# Designing a minibinder against a glyoxalase-family protein

The binder covers a surface of β-strands and adjoining loops, where aromatic and aliphatic side chains lie among charged ones. This surface belongs to our target, a glyoxalase/fosfomycin resistance/dioxygenase domain-containing protein from Bacillales.

Target sequence: MTKTSIQSNGINGNVVIWHFVEDLLSAVEWYSDLLGTKPTSNIDVAYFFSLNEHTKLAISNRFKASEKNKLPKSAALDLQSDDIFETYRIFKEKGVRVEEIQNPIFNYYEFYLSDLENNLIKIHGFVKE

Starting binder: SLAQFNEVKGILERKIKLAEASIAHLKAHKDTGKAMADISATIEFQKEAQALKKLYGIKSEKIDKIMDKAAYLYKELYKLNEAVKAQ

Co-folded model of the target and the binder:
Amino acid sequence: MTKTSIQSNGINGNVVIWHFVEDLLSAVEWYSDLLGTKPTSNIDVAYFFSLNEHTKLAISNRFKASEKNKLPKSAALDLQSDDIFETYRIFKEKGVRVEEIQNPIFNYYEFYLSDLENNLIKIHGFVKE
Amino acid sequence: SLAQFNEVKGILERKIKLAEASIAHLKAHKDTGKAMADISATIEFQKEAQALKKLYGIKSEKIDKIMDKAAYLYKELYKLNEAVKAQ
């Protein structure tokens, strides 16, 4: 695999597609059958399918959809960056509506942004220590 | 409440078990794709545990120690996976 471009904004093409469902275990069984594979990992609120080395499908009931309420801050599109602080800086300079960067654990960082139609997009990255 | 405490504790214990199993599997099979999926899952466990701890107002040394263990195992899994990728 060739290295990422030094001139890129850091987005490296690795993606997680989040699909939100109400009944997690039923959906996971249905998608396992549909895709012909088992989840490669799971948690109480999400099951991950590695579709290829760059793409994961996450089936989740985290922040369950409700007809009365929109899902709380959740994004179907989750893009990985090789240099998340540089991506954040570039997006801010371009005027992208970014939210505060978060550090949930050790070397993992994420931030949300809003596109032109106010859809949330998640950017995440792992920082080398 | 005890129920809220046990909910957060349970999430963290599942994260620990997942990380331990993933480290063992990675050593045995060198399956870096599965390890990355497991890393993603452990991050989601962490986020859920932190959100519930905050929501419930839990202040507990026991939860803090479990979180420290979970963080240690996350670091070990991530570093091992990076080392395997470099081989």
């Amino acid at each position: 695999m060739t290295k990422t471009s030094i001139q890129s904004n850091g987005i490296n093409g690795n993606v997680v597609i989040w699909h939100f469902v109400e009944d997690l275990l039923s959906a996971v069984e249905w998608y396992s059958d549909l895709l012909g594979t088992k989840p490669t990992s799971n948690i109480d609120v999400a099951y991950f399918f590695s579709l290829n080395e760059h793409t994961k499908l996450a089936i989740s009931n985290r922040f369950k959809a409700s007809e009365k309420n929109k899902l709380p801050k959740s994004a179907a599109l989750d893009l990985q960056s090789d240099d998340i602080f540089e991506t954040y800086r570039i997006f801010k300079e371009k005027g992208v509506r970014v939210e505060e960067i978060q550090n949930p654990i050790f070397n993992y960082y994420e931030f949300y942004l809003s596109d032109l139609e106010n859809n949330l997009i998640k950017i995440h990255g792992f920082v080398k220590e | 409440s005890l129920a809220q405490f046990n909910e957060v504790k349970g999430i963290l214990e599942r994260k620990i078990k997942l990380a331990e199993a993933s480290i063992a599997h990675l050593k045995a099979h060198k399956d870096t794709g599965k390890a990355m999926a497991d890393i993603s899952a452990t991050i989601e466990f962490q986020k859920e545990a932190q959100a519930l701890k905050k929501l419930y107002g839990i202040k507990s040394e026991k939860i803090d120690k479990i979180m420290d263990k979970a963080a240690y195992l996350y670091k070990e899994l991530y570093k091992l996976n990076e080392a395997v990728k470099a081989q």

The 87-residue binder meets the target mainly through helix 2, with help from helices 1 and 3. All structures and shifts in binding here are computed, not measured. Each trial alters the best design so far, called the parent.

## Trial 1: A37D

A37D is a predicted gain for binding. In helix 2, alanine only grazes the target. Aspartate rests against the target's T40 and F48 and forms a salt bridge with its K56, which probably explains the benefit. The change is kept.

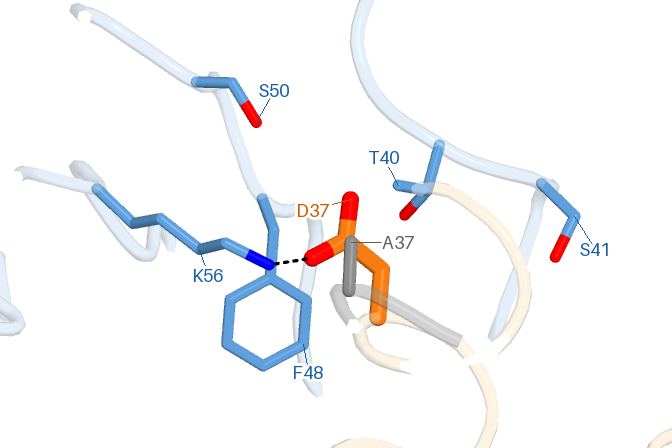
A37D beside target T40, F48 and K56, with the old side chain gray, the new one orange and target residues blue. These views use one predicted model apiece and draw its polar contacts as dashes; only those that persist from model to model count as bonds in the text.

## Trial 2: S40Y and A41V

The S40Y/A41V variant is predicted to bind better. In helix 2, serine touches only the target's F48, while tyrosine also reaches K56, H124 and F126 and hydrogen-bonds to H124. Binder position 41 trades target I43 for F48. Fuller packing on this aromatic patch plausibly helps, though neither change is tested alone. Both are carried forward.

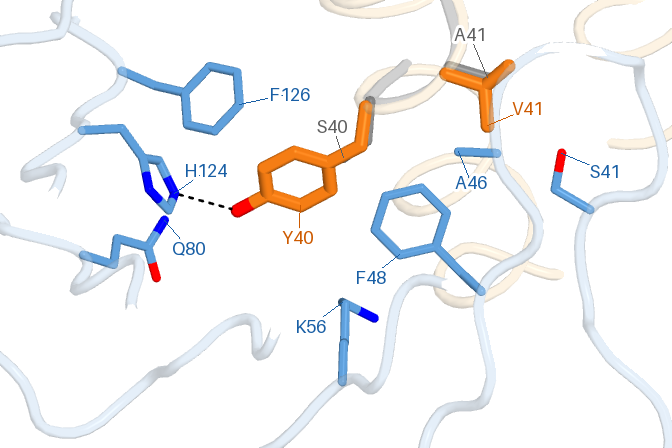
S40Y and A41V near target F48, K56, H124 and F126.

## Trial 3: K47L and L52A

Summary for K47L with L52A: a predicted setback. Leucine at helix 2 position 47 keeps contact with target P72 and P104 but loses the salt bridge to E110. Alanine at 52 gives up a faint touch on target K70, and binder E44 loses its bridge to target K122. The lost charge pairs may be responsible, but the changes cannot be separated. The parent stays.

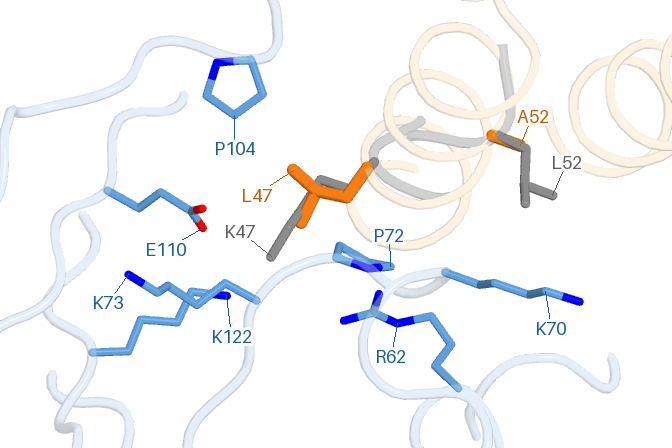
K47L and L52A near target K70, P72, P104 and E110.

## Trial 4: G33S

Predicted binding improves after G33S. Glycine in helix 2 has no stable contact, whereas serine hydrogen-bonds to target S50 and K56, engaging K56 through its backbone too. Binder D37 also gains a hydrogen bond to target S41, as binder D38 loses one. A small hydroxyl seems to suit this polar spot, and the variant becomes the parent.

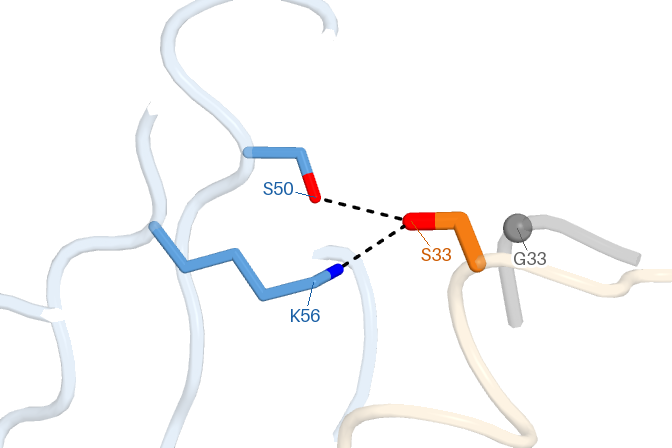
G33S beside target S50 and K56.

## Trial 5: A51E and A71W

A51E with A71W is a large predicted loss. Both alanines barely reach the target. Glutamate in helix 2 now pairs with target R62, and tryptophan in helix 3 lies against target I105 and F106. However, binder S33 loses hydrogen bonds, so these additions may disturb the fit elsewhere. Neither is kept.

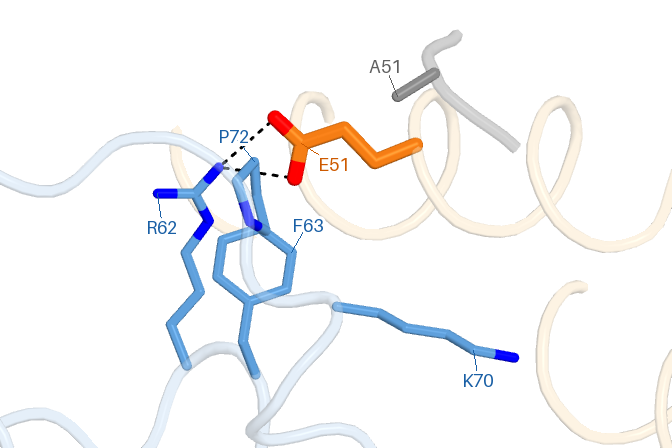
A51E near target R62, K70 and P72.

## Trial 6: Q50K

The Q50K variant is expected to bind worse. In helix 2, glutamine both packs against target P104 and hydrogen-bonds to its backbone; lysine retains only the bond. Poorer packing may matter, as may binder S33 losing its bonds to target K56. Glutamine stays.

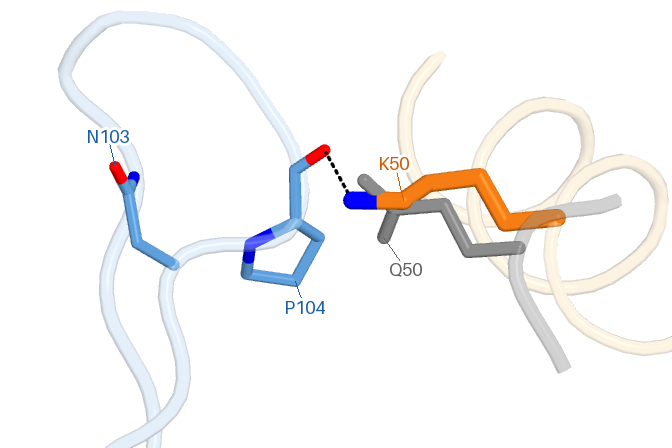
Q50K beside target N103 and P104.

## Trial 7: K15Y

Summary for K15Y: a setback in predicted binding. Either side chain in helix 1 merely brushes target I105, so local contacts do not explain the result. Binder S33 again loses hydrogen bonds, apparently an indirect effect. The parent stays.

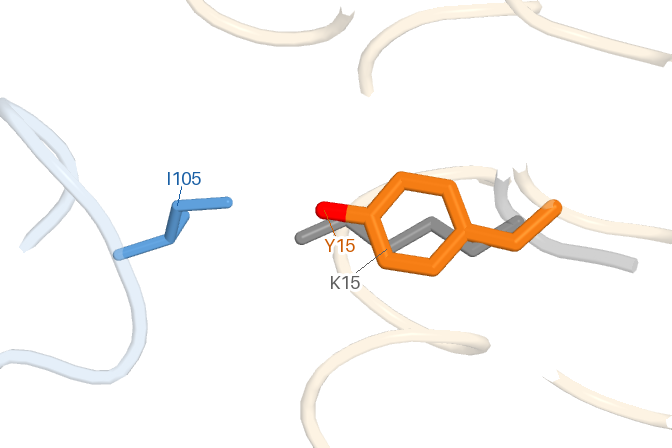
K15Y near target I105.

## Trial 8: D37A and V41A

Modelled binding deteriorates sharply after D37A and V41A. Alanine at binder position 37 forfeits the salt bridge to target K56 and hydrogen bonds to T40 and S41. The parent's V41 now lies against target I43, F48 and F63, of which alanine reaches only F48. Polar pairing and packing shrink together, so this trial cannot divide the blame. Both changes are dropped.

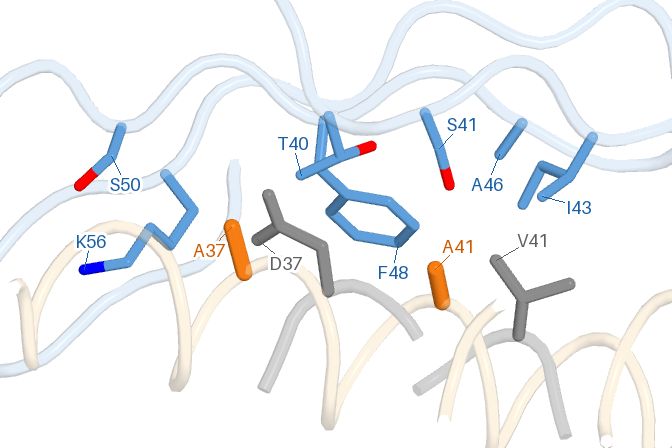
D37A and V41A near target T40, S41, I43, F48 and K56.

## Trial 9: V41F

V41F is a predicted loss for binding. Phenylalanine keeps target I43 and F48 and adds N42 and A46, but leaves F63, while binder S33 loses hydrogen bonds. The ring may be too bulky to let helix 2 settle as before. Valine stays.

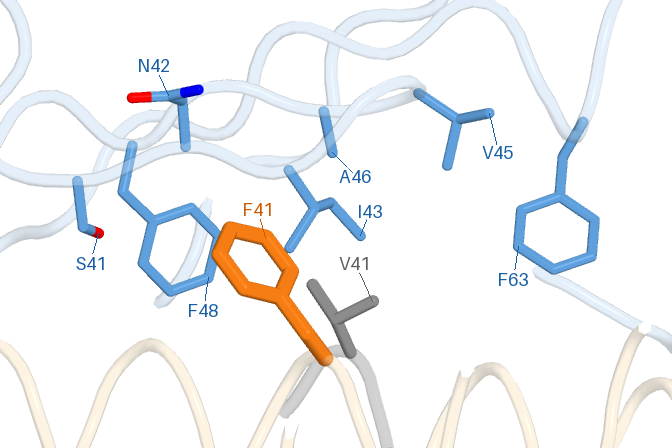
V41F among target N42, I43, A46, F48 and F63.

## Trial 10: D37L

The D37L variant is predicted to bind worse. Leucine lies against target T40, F48, S50 and K56, but cannot supply aspartate's salt bridge or hydrogen bonds. Nonpolar bulk seems a poor substitute for a carboxylate beside this lysine. Aspartate stays.

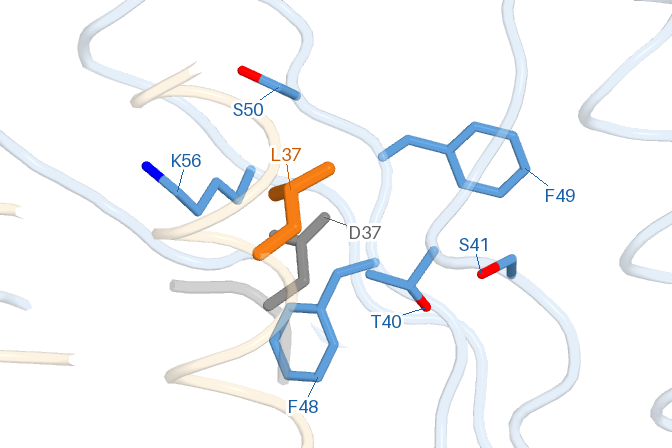
D37L near target T40, F48, S50 and K56.

## Trial 11: R14K and K34L

Summary for R14K with K34L: a major predicted setback. In helix 1, lysine preserves arginine's salt bridge to target D44. In helix 2, position 34 shifts from target S41 to T40, and neighboring binder S33 loses hydrogen bonds. The modest local differences hardly explain so large a drop, and neither change is isolated. The parent stays.

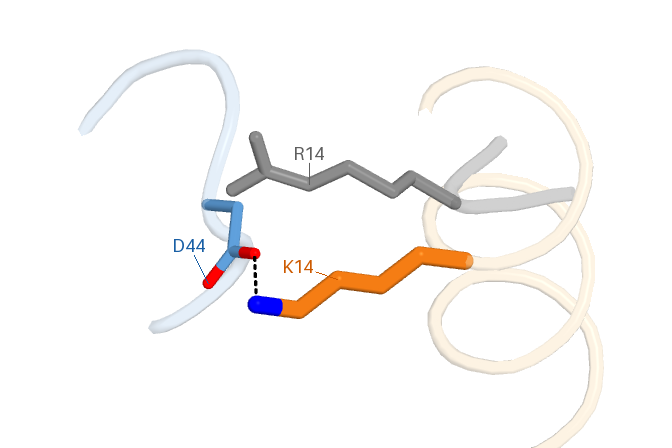
R14K beside target D44, with the old binder laid onto the new pose.

## Trial 12: L18P

Computed binding falls steeply after L18P. Leucine in helix 1 rests on target I43, while proline makes no lasting contact. Proline also lacks the backbone NH used for helical hydrogen bonding, so it may distort the helix. The change is discarded.

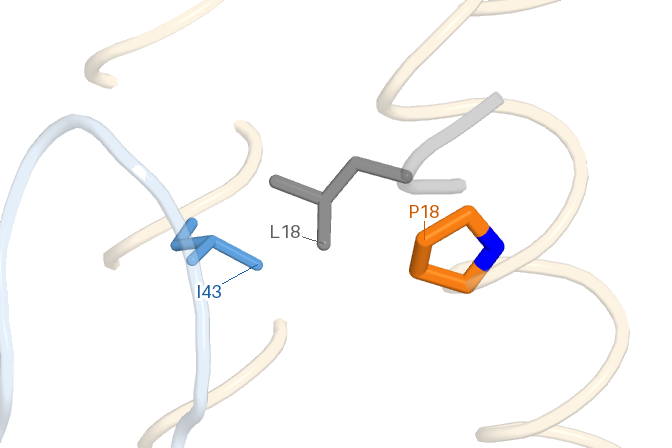
L18P near target I43.

## Trial 13: R14D

R14D is predicted to be a non-event for binding. Arginine pairs with target D44 but also sits near the like-charged R62. Aspartate loses the salt bridge and only grazes R62. Attraction and repulsion may roughly cancel, or this position may simply matter little. The parent keeps arginine.

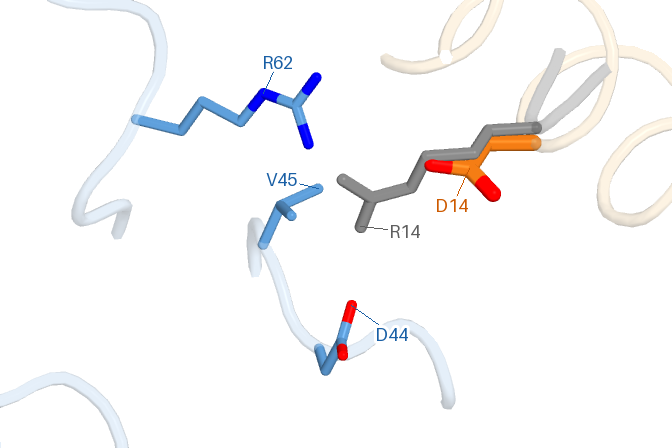
R14D near target D44, V45 and R62.

## Trial 14: E48M

The E48M variant is expected to bind worse. Glutamate in helix 2 forms a salt bridge with target R62 and touches L71; methionine instead meets F63 and P72. This packing apparently fails to replace the charge pair, and binder S33's hydrogen bonds also go. Glutamate stays.

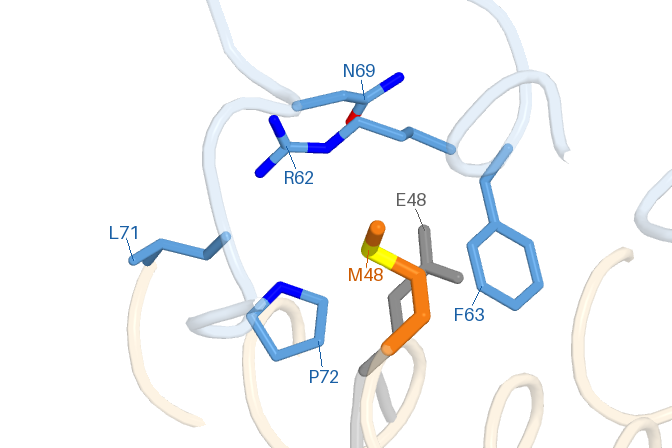
E48M near target R62, F63, L71 and P72.

## Trial 15: Y40W and E44W

Summary for Y40W with E44W: a predicted setback. Tryptophan at binder position 40 adds target W18 and Y108 but loses the hydrogen bond to H124. At 44, it leaves target W18, F63 and the K122 salt bridge for R62, P72 and S74. Lost polar pairing or crowding could be responsible, from either change. Neither is kept.

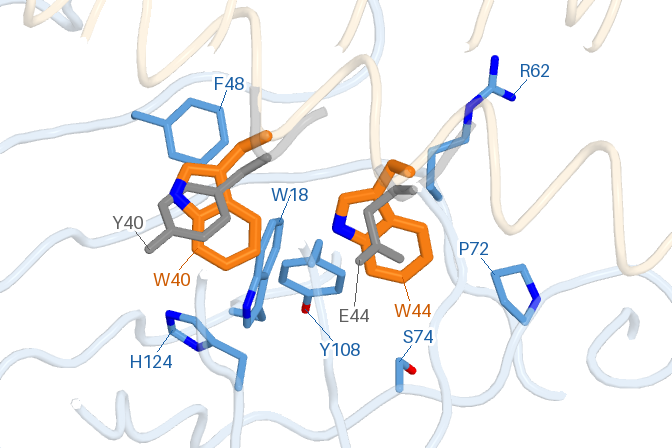
Y40W and E44W near target W18, R62, P72, Y108 and H124.

## Trial 16: D37A

Predicted binding deteriorates greatly after D37A alone. Alanine touches only target F48, losing the bonds to T40 and S41 and the bridge to K56. Removing this carboxylate is thus enough for a large loss, leaving the share of V41A in trial 8 unknown. Aspartate stays.

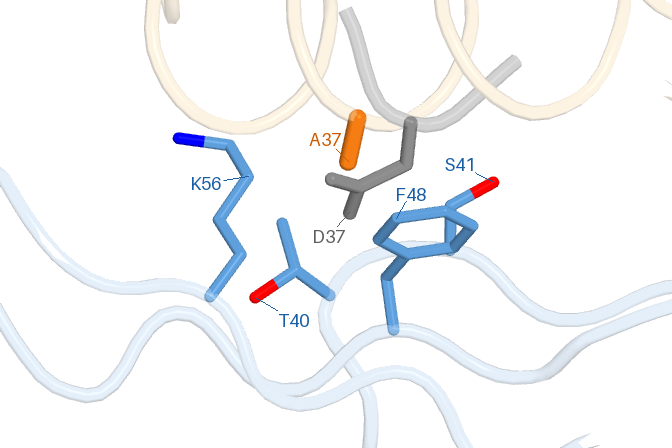
D37A near target T40, S41, F48 and K56.

## Trial 17: L18H

L18H is a predicted loss for binding. Histidine still touches target I43, but its polar ring probably suits that hydrocarbon side chain less well than leucine does. Binder S33 loses its hydrogen bonds here too. Leucine stays.

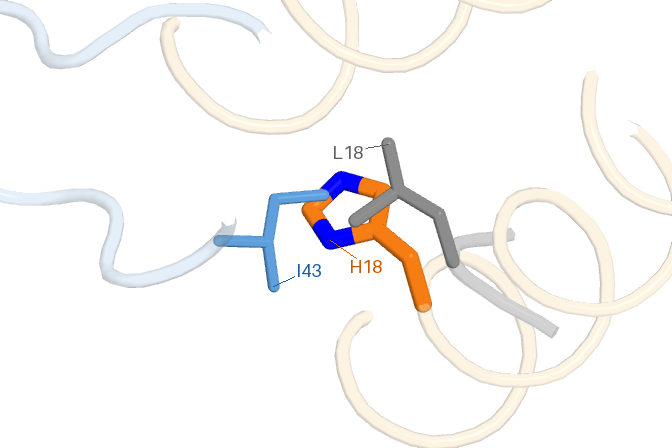
L18H beside target I43.

## Trial 18: D38W

The D38W variant is predicted to bind far worse. Aspartate in helix 2 scarcely reaches target I43, whereas tryptophan lies against it. Binder V8 and K15 gain contacts while binder S33 loses hydrogen bonds, suggesting that the bulky ring shifts the binder. The change is rejected.

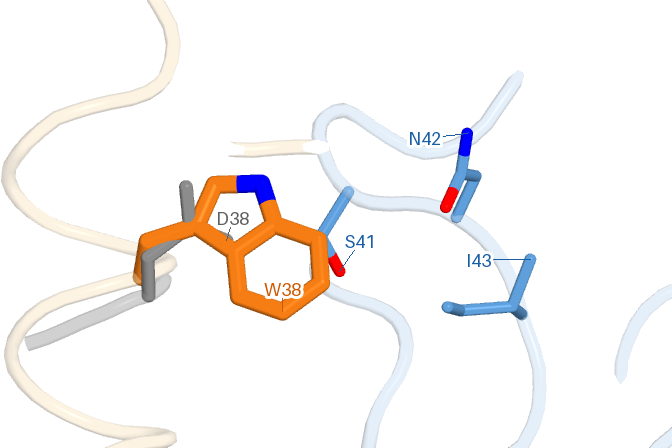
D38W near target S41, N42 and I43.

## What this target wants

The best design comes from trial 4 and combines G33S, A37D, S40Y and A41V. Its modelled interface is confident, and it is predicted to bind far better than the starting binder.

Final binder: SLAQFNEVKGILERKIKLAEASIAHLKAHKDTSKAMDDIYVTIEFQKEAQALKKLYGIKSEKIDKIMDKAAYLYKELYKLNEAVKAQ

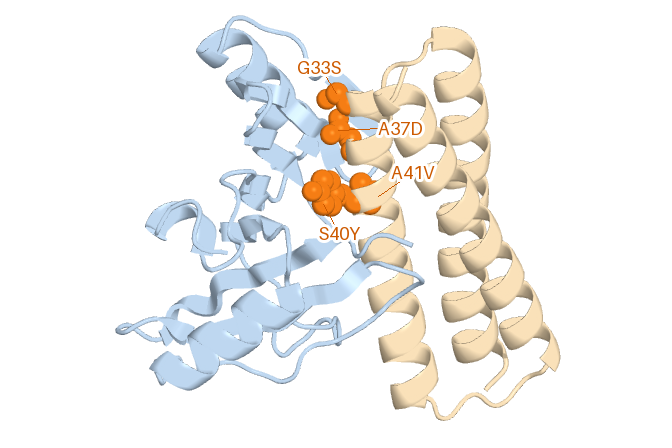
The final complex, with the target pale blue, the binder pale orange and side chains that differ from the start as orange spheres.

The predictions favor a polar anchor on helix 2: a small hydroxyl at binder position 33 and a carboxylate at 37, both engaging target K56. Most weaker variants lose some of S33's hydrogen bonds, even after distant changes, so that loss may be a symptom of a shifted fit rather than its cause.

Around target F48, they favor a hydrogen-bonding aromatic at binder position 40 together with a compact hydrophobe at 41. Leucine suits binder position 18, against target I43, and glutamine suits 50, against target P104. Binder E48 should keep its pairing with target R62. Paired changes give weaker support for binder E44 with target K122 and binder K47 with target E110. Binder M36, I39, I43 and Y78 cover target F126, and binder Y74 and K75 cover target F106, but none of these is tested. Position 14 tolerates a charge reversal.

The predictions argue against replacing helix 2's salt bridges with nonpolar side chains, putting proline in helix 1, or forcing large rings into positions 38 and 41. On this surface, added contact appears to help only when the existing fit survives.